# Shaping a minibinder for a Burkholderia HrpB1/HrpK protein

At one end of this binding site, a target glutamate meets both helices of a 65-residue minibinder. It belongs to a type III secretion system HrpB1/HrpK family protein from Burkholderia. All structures and outcomes here are computed, with nothing measured in a laboratory.

Target sequence: MTDPSTIHDAWQAARQQGREAEAEALLQQLHAEAPASRESLTLRLCACIERGDYLDALHLASSAEGERFPELKALALYFLDDPLWRGIAQGLADDANPHVAMAMRKLLEEAPAGA

Starting binder: PPRPFATEEELREAHEALEAVSRRFREELRRNGGSASPEAVEEFKRALLGFLRVQFLAASWLDAQ

The predicted pose of the binder on its target:
């Protein structure tokens, strides 16, 4: 059985080469093995956003499993142009996990005022 | 052997890629009085999404520590 980081690498390669069925199968594999993990939820959320399915992304982030990782909701709301994303991101800018904090600070910094 | 979901190299590469796109995007905004083409906006959002994805995956490695 493949290590989750290896699944992520294969998924990214498949997407870059336009092999959508393979990419979807890899996400399903990760979901079956680790359905509530940060990595599974993150990749599924990003796939929704890349398809333009922003409401599906918000639904995923708002599920019982997704609520464990509030940065996901901030990202979904950002792509929906819903200003609630800013309050969530500001609350996470000092998160104990430095990668979450960095990501949220970057989102706040890079978001243009008129975007 | 198992490795983190995002290596330090992957984090650096994603950050550098976002910085390059962000610089071009800000230049377009400045040149056009606060406006950017839909293509420039899409390129920026794609780079931002890629950076955030790598950061969130790196977060999961620390969860396991």
């Amino acid at each position: 059985m493949t290590d989750p980081s290896t699944i992520h690498d294969a998924w990214q390669a498949a997407r870059q080469q336009g092999r959508e069925a393979e990419a979807e199968a890899l996400l399903q594999q990760l979901h079956a093995e680790a359905p509530a993990s940060r990595e599974s939820l993150t990749l599924r959320l990003c796939a929704c956003i890349e398809r333009g399915d922003y409401l599906d992304a918000l639904h995923l982030a708002s599920s019982a499993e997704g609520e464990r990782f509030p940065e996901l909701k901030a990202l979904a709301l950002y792509f929906l142009d819903d200003p609630l994303w800013r309050g969530i991101a500001q609350g996470l800018a000092d998160d104990a996990n430095p990668h979450v904090a960095m990501a949220m600070r970057k989102l706040l910094e890079e978001a243009p005022a008129g975007a | 052997p198992p490795r983190p979901f995002a290596t330090e190299e992957e984090l650096r590469e994603a950050h550098e890629a976002l910085e390059a796109v962000s610089r071009r995007f800000r230049e377009e905004l400045r040149r056009n009085g606060g406006s950017a083409s839909p293509e420039a906006v899409e390129e920026f959002k794609r780079a931002l999404l890629g950076f955030l994805r790598v950061q969130f995956l790196a977060a999961s490695w620390l969860d396991a520590q």

The binder's second helix supplies most of the interface. Each design makes substitutions in the template, meaning the best binder so far, and is compared with it.

## Along the second helix

Binder A58 touches target H99, while A59 touches target R38 and makes a backbone hydrogen bond to N97. Should we worry that A58L with A59V might wreck binding?

Prediction: No, the pair seems to leave binding alone. L58 still meets target H99, and V59 has no lasting contact, so the added bulk appears to offer little. The template stays.

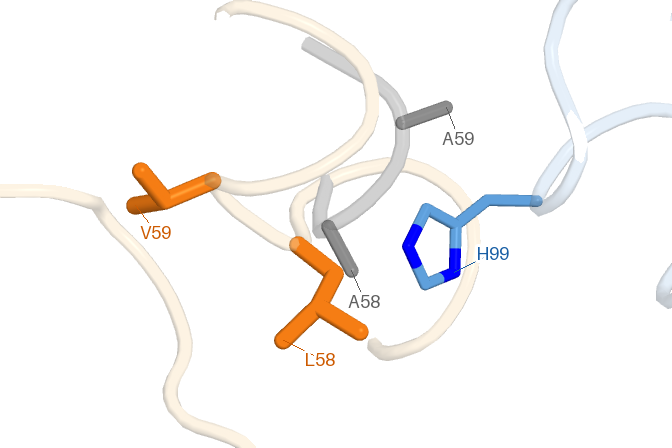
A58L and A59V near target H99, with old side chains gray, new ones orange and target residues blue. In every panel, a dashed line is a polar contact in that particular model; some don't hold up in repeat predictions, and the text doesn't count them.

Binder K45 rests on target F79, and S60 on target R38. True or false: K45R with S60A would favor binding?

Prediction: True, and this becomes the template. R45 adds a hydrogen bond to target Y54, while A60 fits against target R38 and E39. Either arginine's reach or alanine's compact fit could be responsible.

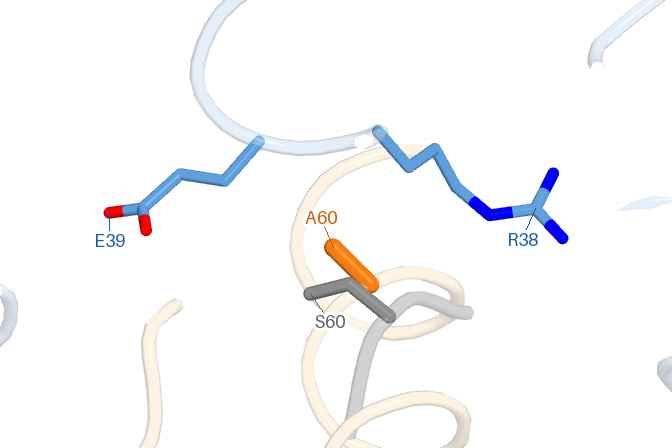
S60A beside target R38 and E39.

Binder R45 bonds to target Y54, and R53 lies against target L43 and C46, near the positive R15. We need a binder at least as good as the template: does R45K with R53E clear that bar?

Prediction: Yes, it matches the template, without replacing it. K45 loses the Y54 bond. E53 forms a salt bridge with target R15 but approaches the negative E50, so gains and losses may cancel.

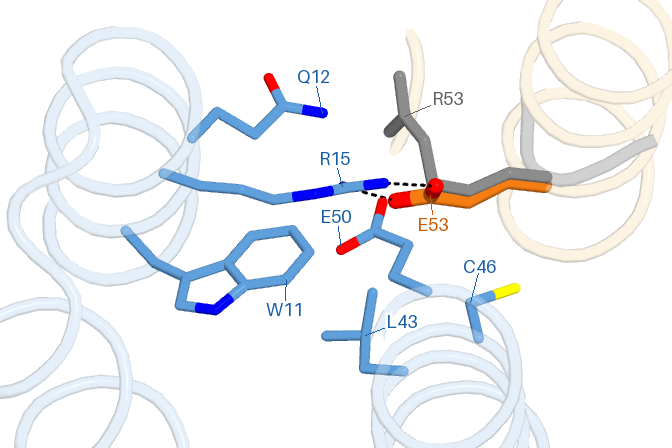
R53E among target R15, L43, C46 and E50.

## The hydrophobic center and its polar borders

Binder R26 bonds to target E110 and the backbone of E109, while L52 touches target A103. Is binding preserved with R26K and L52A?

Prediction: Yes, essentially preserved, and the template stays. K26 keeps both interactions, suggesting that lysine's charge suffices, and the smaller A52 touches target L75 instead.

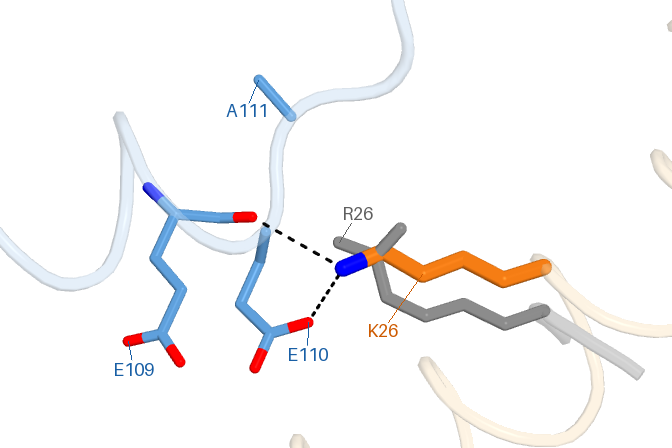
R26K beside target E109 and E110.

In the binder's opening loop, F5 touches target E39 and makes a backbone bond to H8. Binder R53 touches target L43 and C46. True or false: F5V with R53M would cost some binding?

Prediction: True, some binding is lost. M53 keeps those contacts and adds target W11, but V5 touches only H8. Removing the ring may loosen the loop, though neither substitution is tested alone.

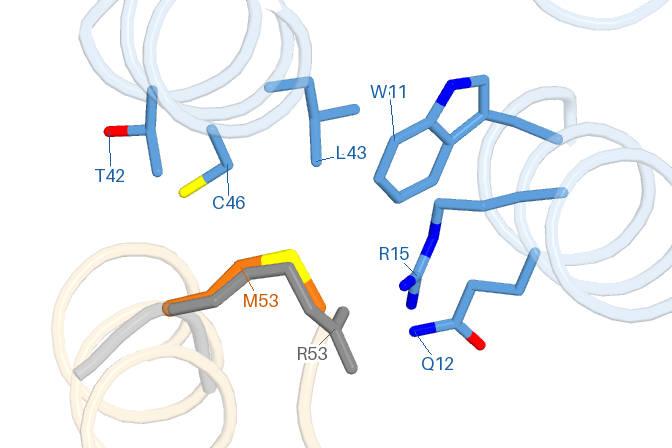
R53M among target W11, L43 and C46.

Binder F44 leans on target E110, while W61 has no regular partner on the target. Should we worry that F44H with W61H might wreck binding?

Prediction: No, binding seems undisturbed, and the template stays. H44 adds a hydrogen bond to E110, and H61 remains free. Binder R45 also trades its bond to target Y54 for a salt bridge with D81, so the changes may balance.

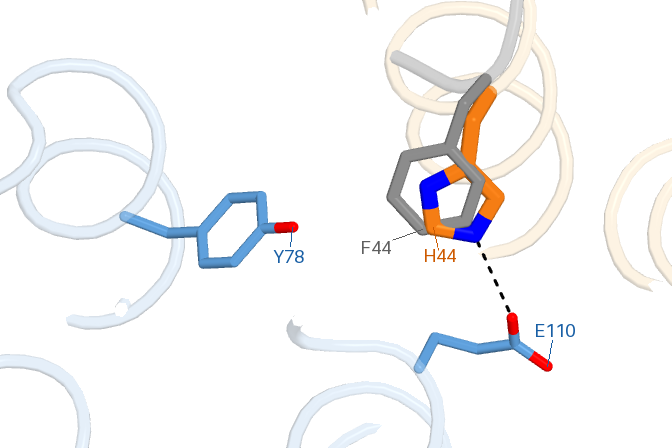
F44H near target Y78 and E110.

Binder S22, on the first helix, hydrogen-bonds to target E110, and R53 covers target L43 and C46. True or false: S22F with R53D would favor binding?

Prediction: False; it would strongly disfavor binding. F22 touches E110 but cannot supply serine's hydrogen bond. The short D53 bonds to target Q12 and leaves L43, without the bridge to R15 that glutamate makes. Both changes plausibly hurt.

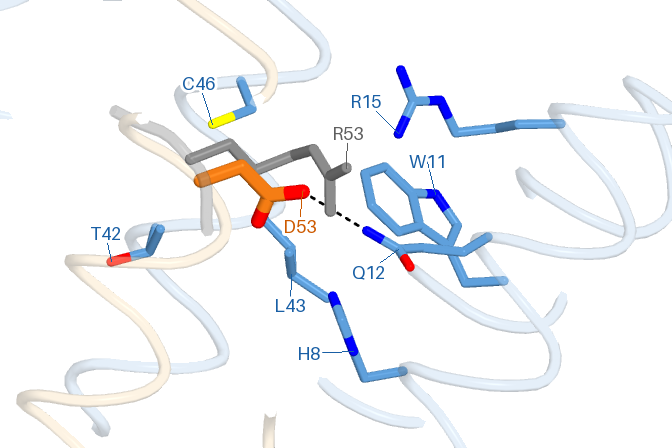
R53D among target Q12, R15, L43 and C46.

Binder L52 touches target A103, and A60 sits against target R38 and E39. Is L52F with A60K at least as good as the template?

Prediction: No, it falls short. F52 reaches target L75 and L107, and K60 pairs with E39, yet binder L48 and L49 lose target L107 and F79, respectively. Larger side chains may disturb their neighbors' fit.

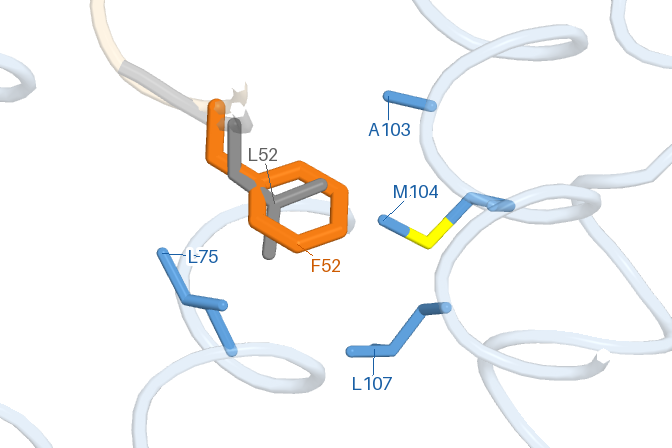
L52F among target L75, A103 and L107.

Binder E10, on the first helix, only grazes target Q12, while R45 engages target Y54 and F79. Is binding preserved with E10S and R45M?

Prediction: No, it is reduced. S10 makes no persistent contact, and M45 keeps F79 but loses the Y54 bond. Lysine loses that bond without a net cost, so the missing positive charge or the change at position 10 may matter.

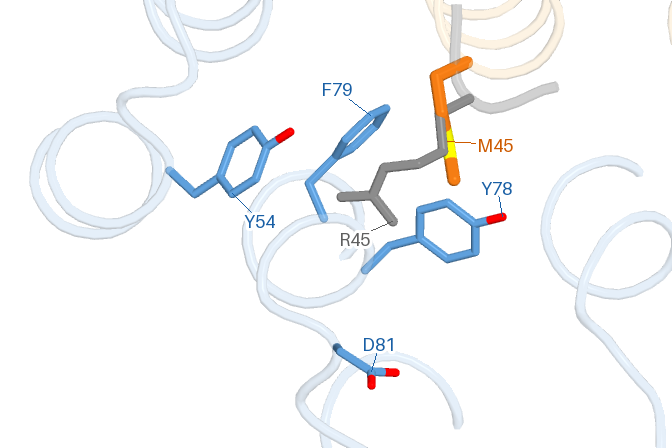
R45M near target Y54, F79 and D81.

## Facing the target's N-terminal helices

Binder L57 nestles against target E39 and L43, and A60 against target R38 and E39. True or false: L57R with A60D would cost some binding?

Prediction: True, and the loss is large. R57 forms salt bridges with target D9 and E39 but leaves L43. D60 pairs with target R38 while sitting near the negative E39. The new charge pairs apparently cannot replace a close nonpolar fit.

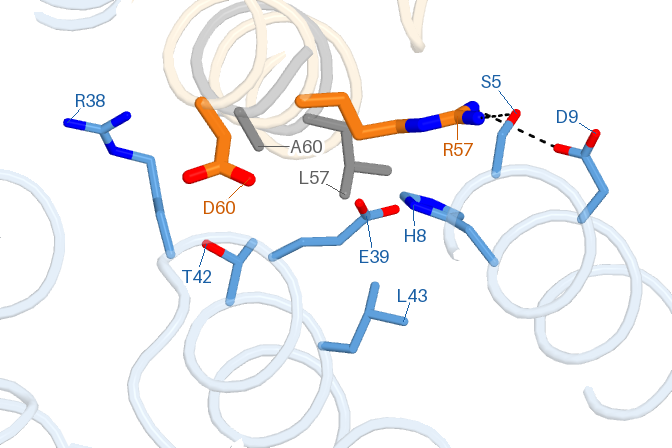
L57R and A60D among target D9, R38, E39 and L43.

Binder E10 brushes target Q12, and F44 rests on target E110. Should we worry that E10Y with F44G might wreck binding?

Prediction: Yes, binding is expected to worsen sharply. Y10 gains contacts with target H8, D9 and Q12, but G44 loses touch with the target, and binder R3 and R26 lose their salt bridges. Glycine may both leave a gap and destabilize the helix.

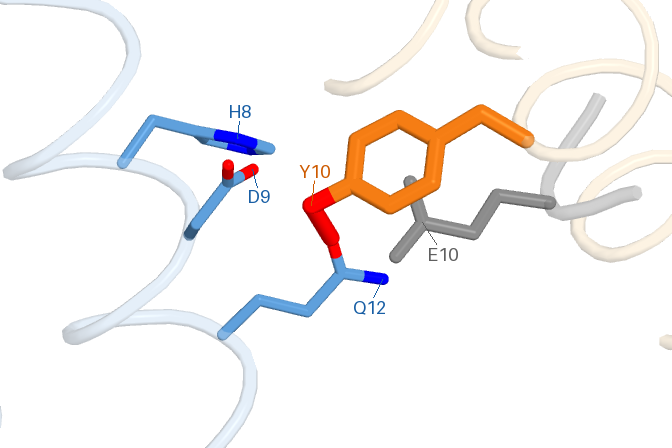
E10Y beside target H8, D9 and Q12.

Binder L52 meets target A103, and R53 meets target L43 and C46. True or false: L52V with R53L would favor binding?

Prediction: False; binding would be about the same, so the template stays. V52 finds target L75, and L53 lies against W11 and C46. This suggests that position 53 can work through nonpolar contact, without a positive charge.

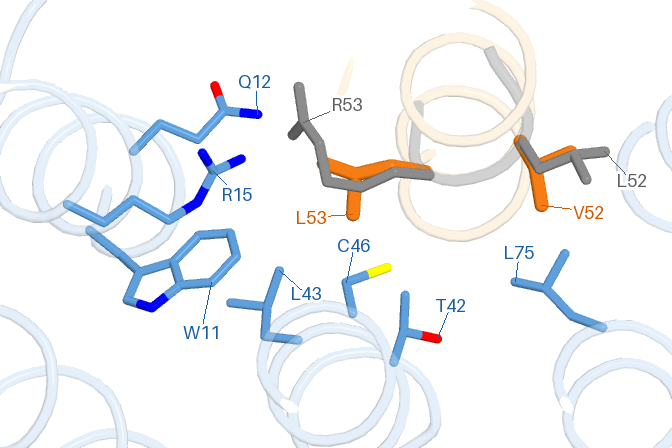
L52V and R53L with target W11, C46 and L75.

Binder L57 and A60 both touch target E39, with L57 also on L43 and A60 on R38. Does L57F with A60R at least equal the template?

Prediction: No, it falls far short. F57 spreads onto target P4, S5 and H8, and R60 bonds to S5. Meanwhile binder F5 loses target E39, hinting that the larger residues crowd the binder's loop.

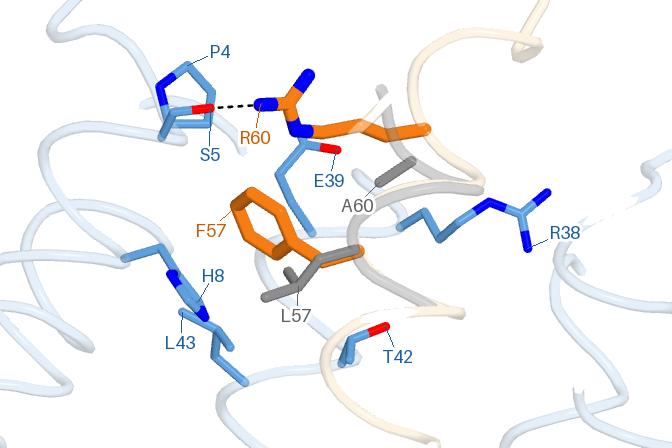
L57F and A60R among target S5, H8, E39 and L43.

## The central patch and its flanks

Binder F56 sits among target T42, E71, L72, L75, A103 and M104, while A17, on the first helix, is off the interface. Is binding preserved with A17R and F56L?

Prediction: Preserved and improved, giving a new template. L56 touches target E71, L75, V100 and A103, and binder L52 gains L75. Leucine may let the helix settle better, although R17 could help indirectly despite making no steady contact.

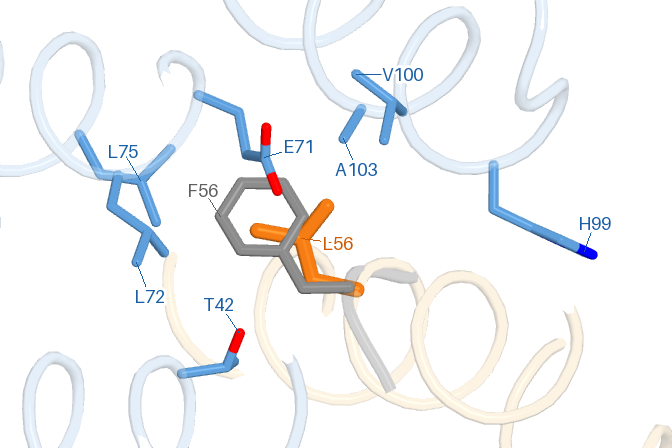
F56L among target E71, L75, V100 and A103.

Binder A6, in the loop, has no lasting target contact, and F44 touches target E110. True or false: A6V with F44H would cost some binding?

Prediction: False; the design gains binding and becomes the template. H44 hydrogen-bonds to E110. V6 stays off the target, but its neighbor F5 gains target P4 and L43. Since F44H brings no gain alongside W61H, the benefit may depend on the loop or on the newer template.

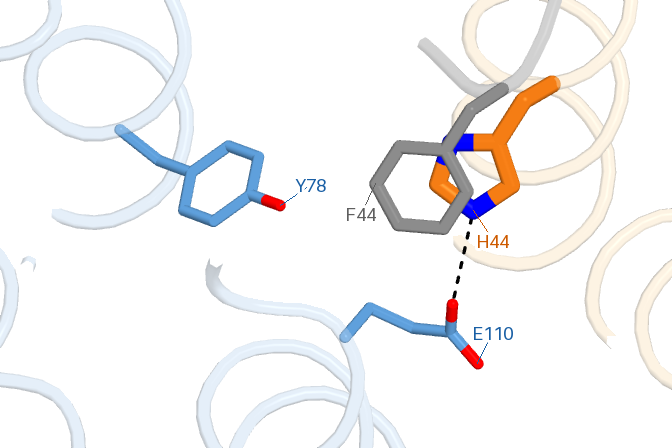
F44H beside target Y78 and E110.

Binder L52 now touches target L75, F79, A103 and L107, and L57 touches target E39, T42 and L43. Should we worry about L52M with L57K?

Prediction: Yes, binding is expected to worsen. M52 keeps much of its packing, whereas K57 only skims E39, and binder F5 loses target P4 and L43. Lost nonpolar contact around position 57 is the likelier cause.

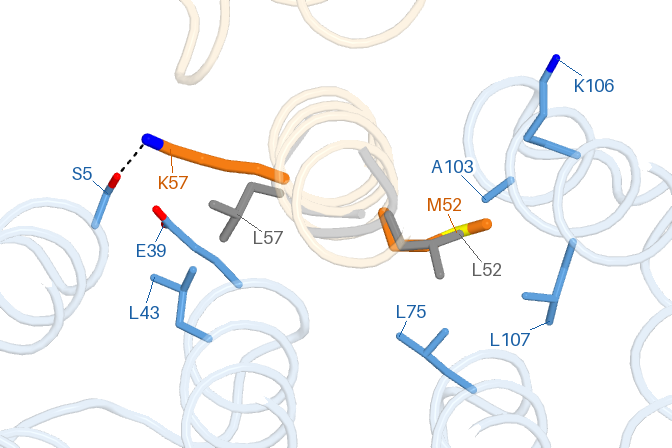
L52M and L57K with target E39, L43, L75 and A103.

Binder R45 touches target F79 and bonds to Y54 and the backbone of I49 and E50. Binder R53 covers target W11, L43 and C46. True or false: R45Y with R53N would favor binding?

Prediction: False; it would disfavor binding. Y45 keeps only F79 and the I49 bond, and N53 keeps only C46. Both replacements probably lack the flexible reach of arginine.

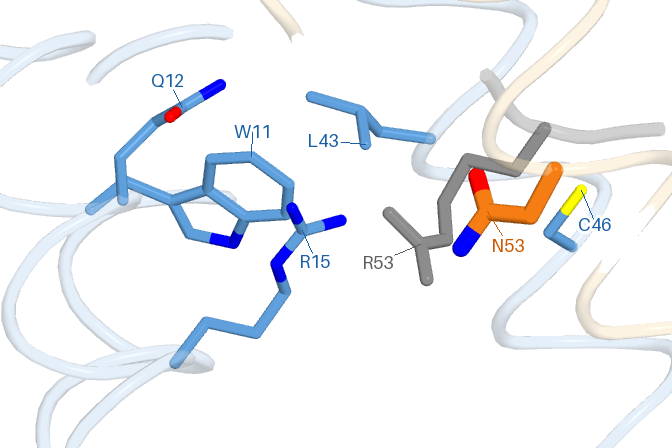
R53N among target W11, L43 and C46.

## The whole interface

The best design carries A6V, A17R, F44H, K45R, F56L and S60A, and is predicted to bind far better than the start.

Final binder: PPRPFVTEEELREAHERLEAVSRRFREELRRNGGSASPEAVEEHRRALLGFLRVQLLAAAWLDAQ

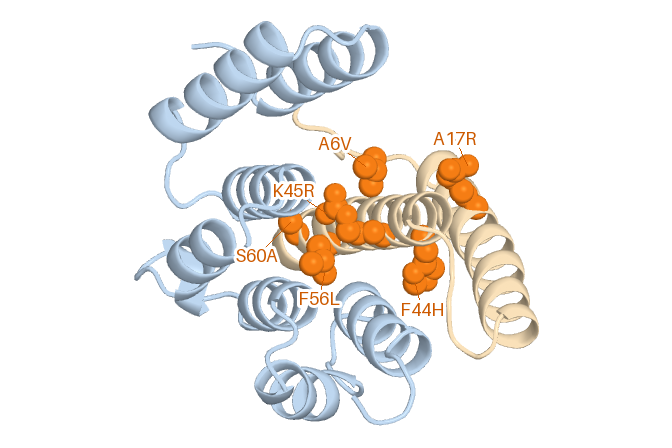
The final complex, with the target pale blue, the binder pale orange and side chains that differ from the start as orange spheres.

Because the substitutions come in pairs, preferences at single positions are inferences. The predictions favor a hydrophobic face on the binder's second helix, built from L48, L49, L52, L56 and L57, with a small alanine at 60 and an aromatic F5 alongside. Position 52 tolerates smaller nonpolar residues. Position 53 accepts arginine, glutamate or leucine, while designs with aspartate, asparagine or methionine there fare worse.

At the borders, the predictions favor arginine at binder position 45, facing target Y54 and F79. Around target E110, they favor hydrogen-bond donors at binder position 22, a positive residue at 26, and histidine or phenylalanine at 44. They disfavor charge or extra bulk at 57 and 60, glycine at 44 and a large ring at 22, even in designs that gain new contacts.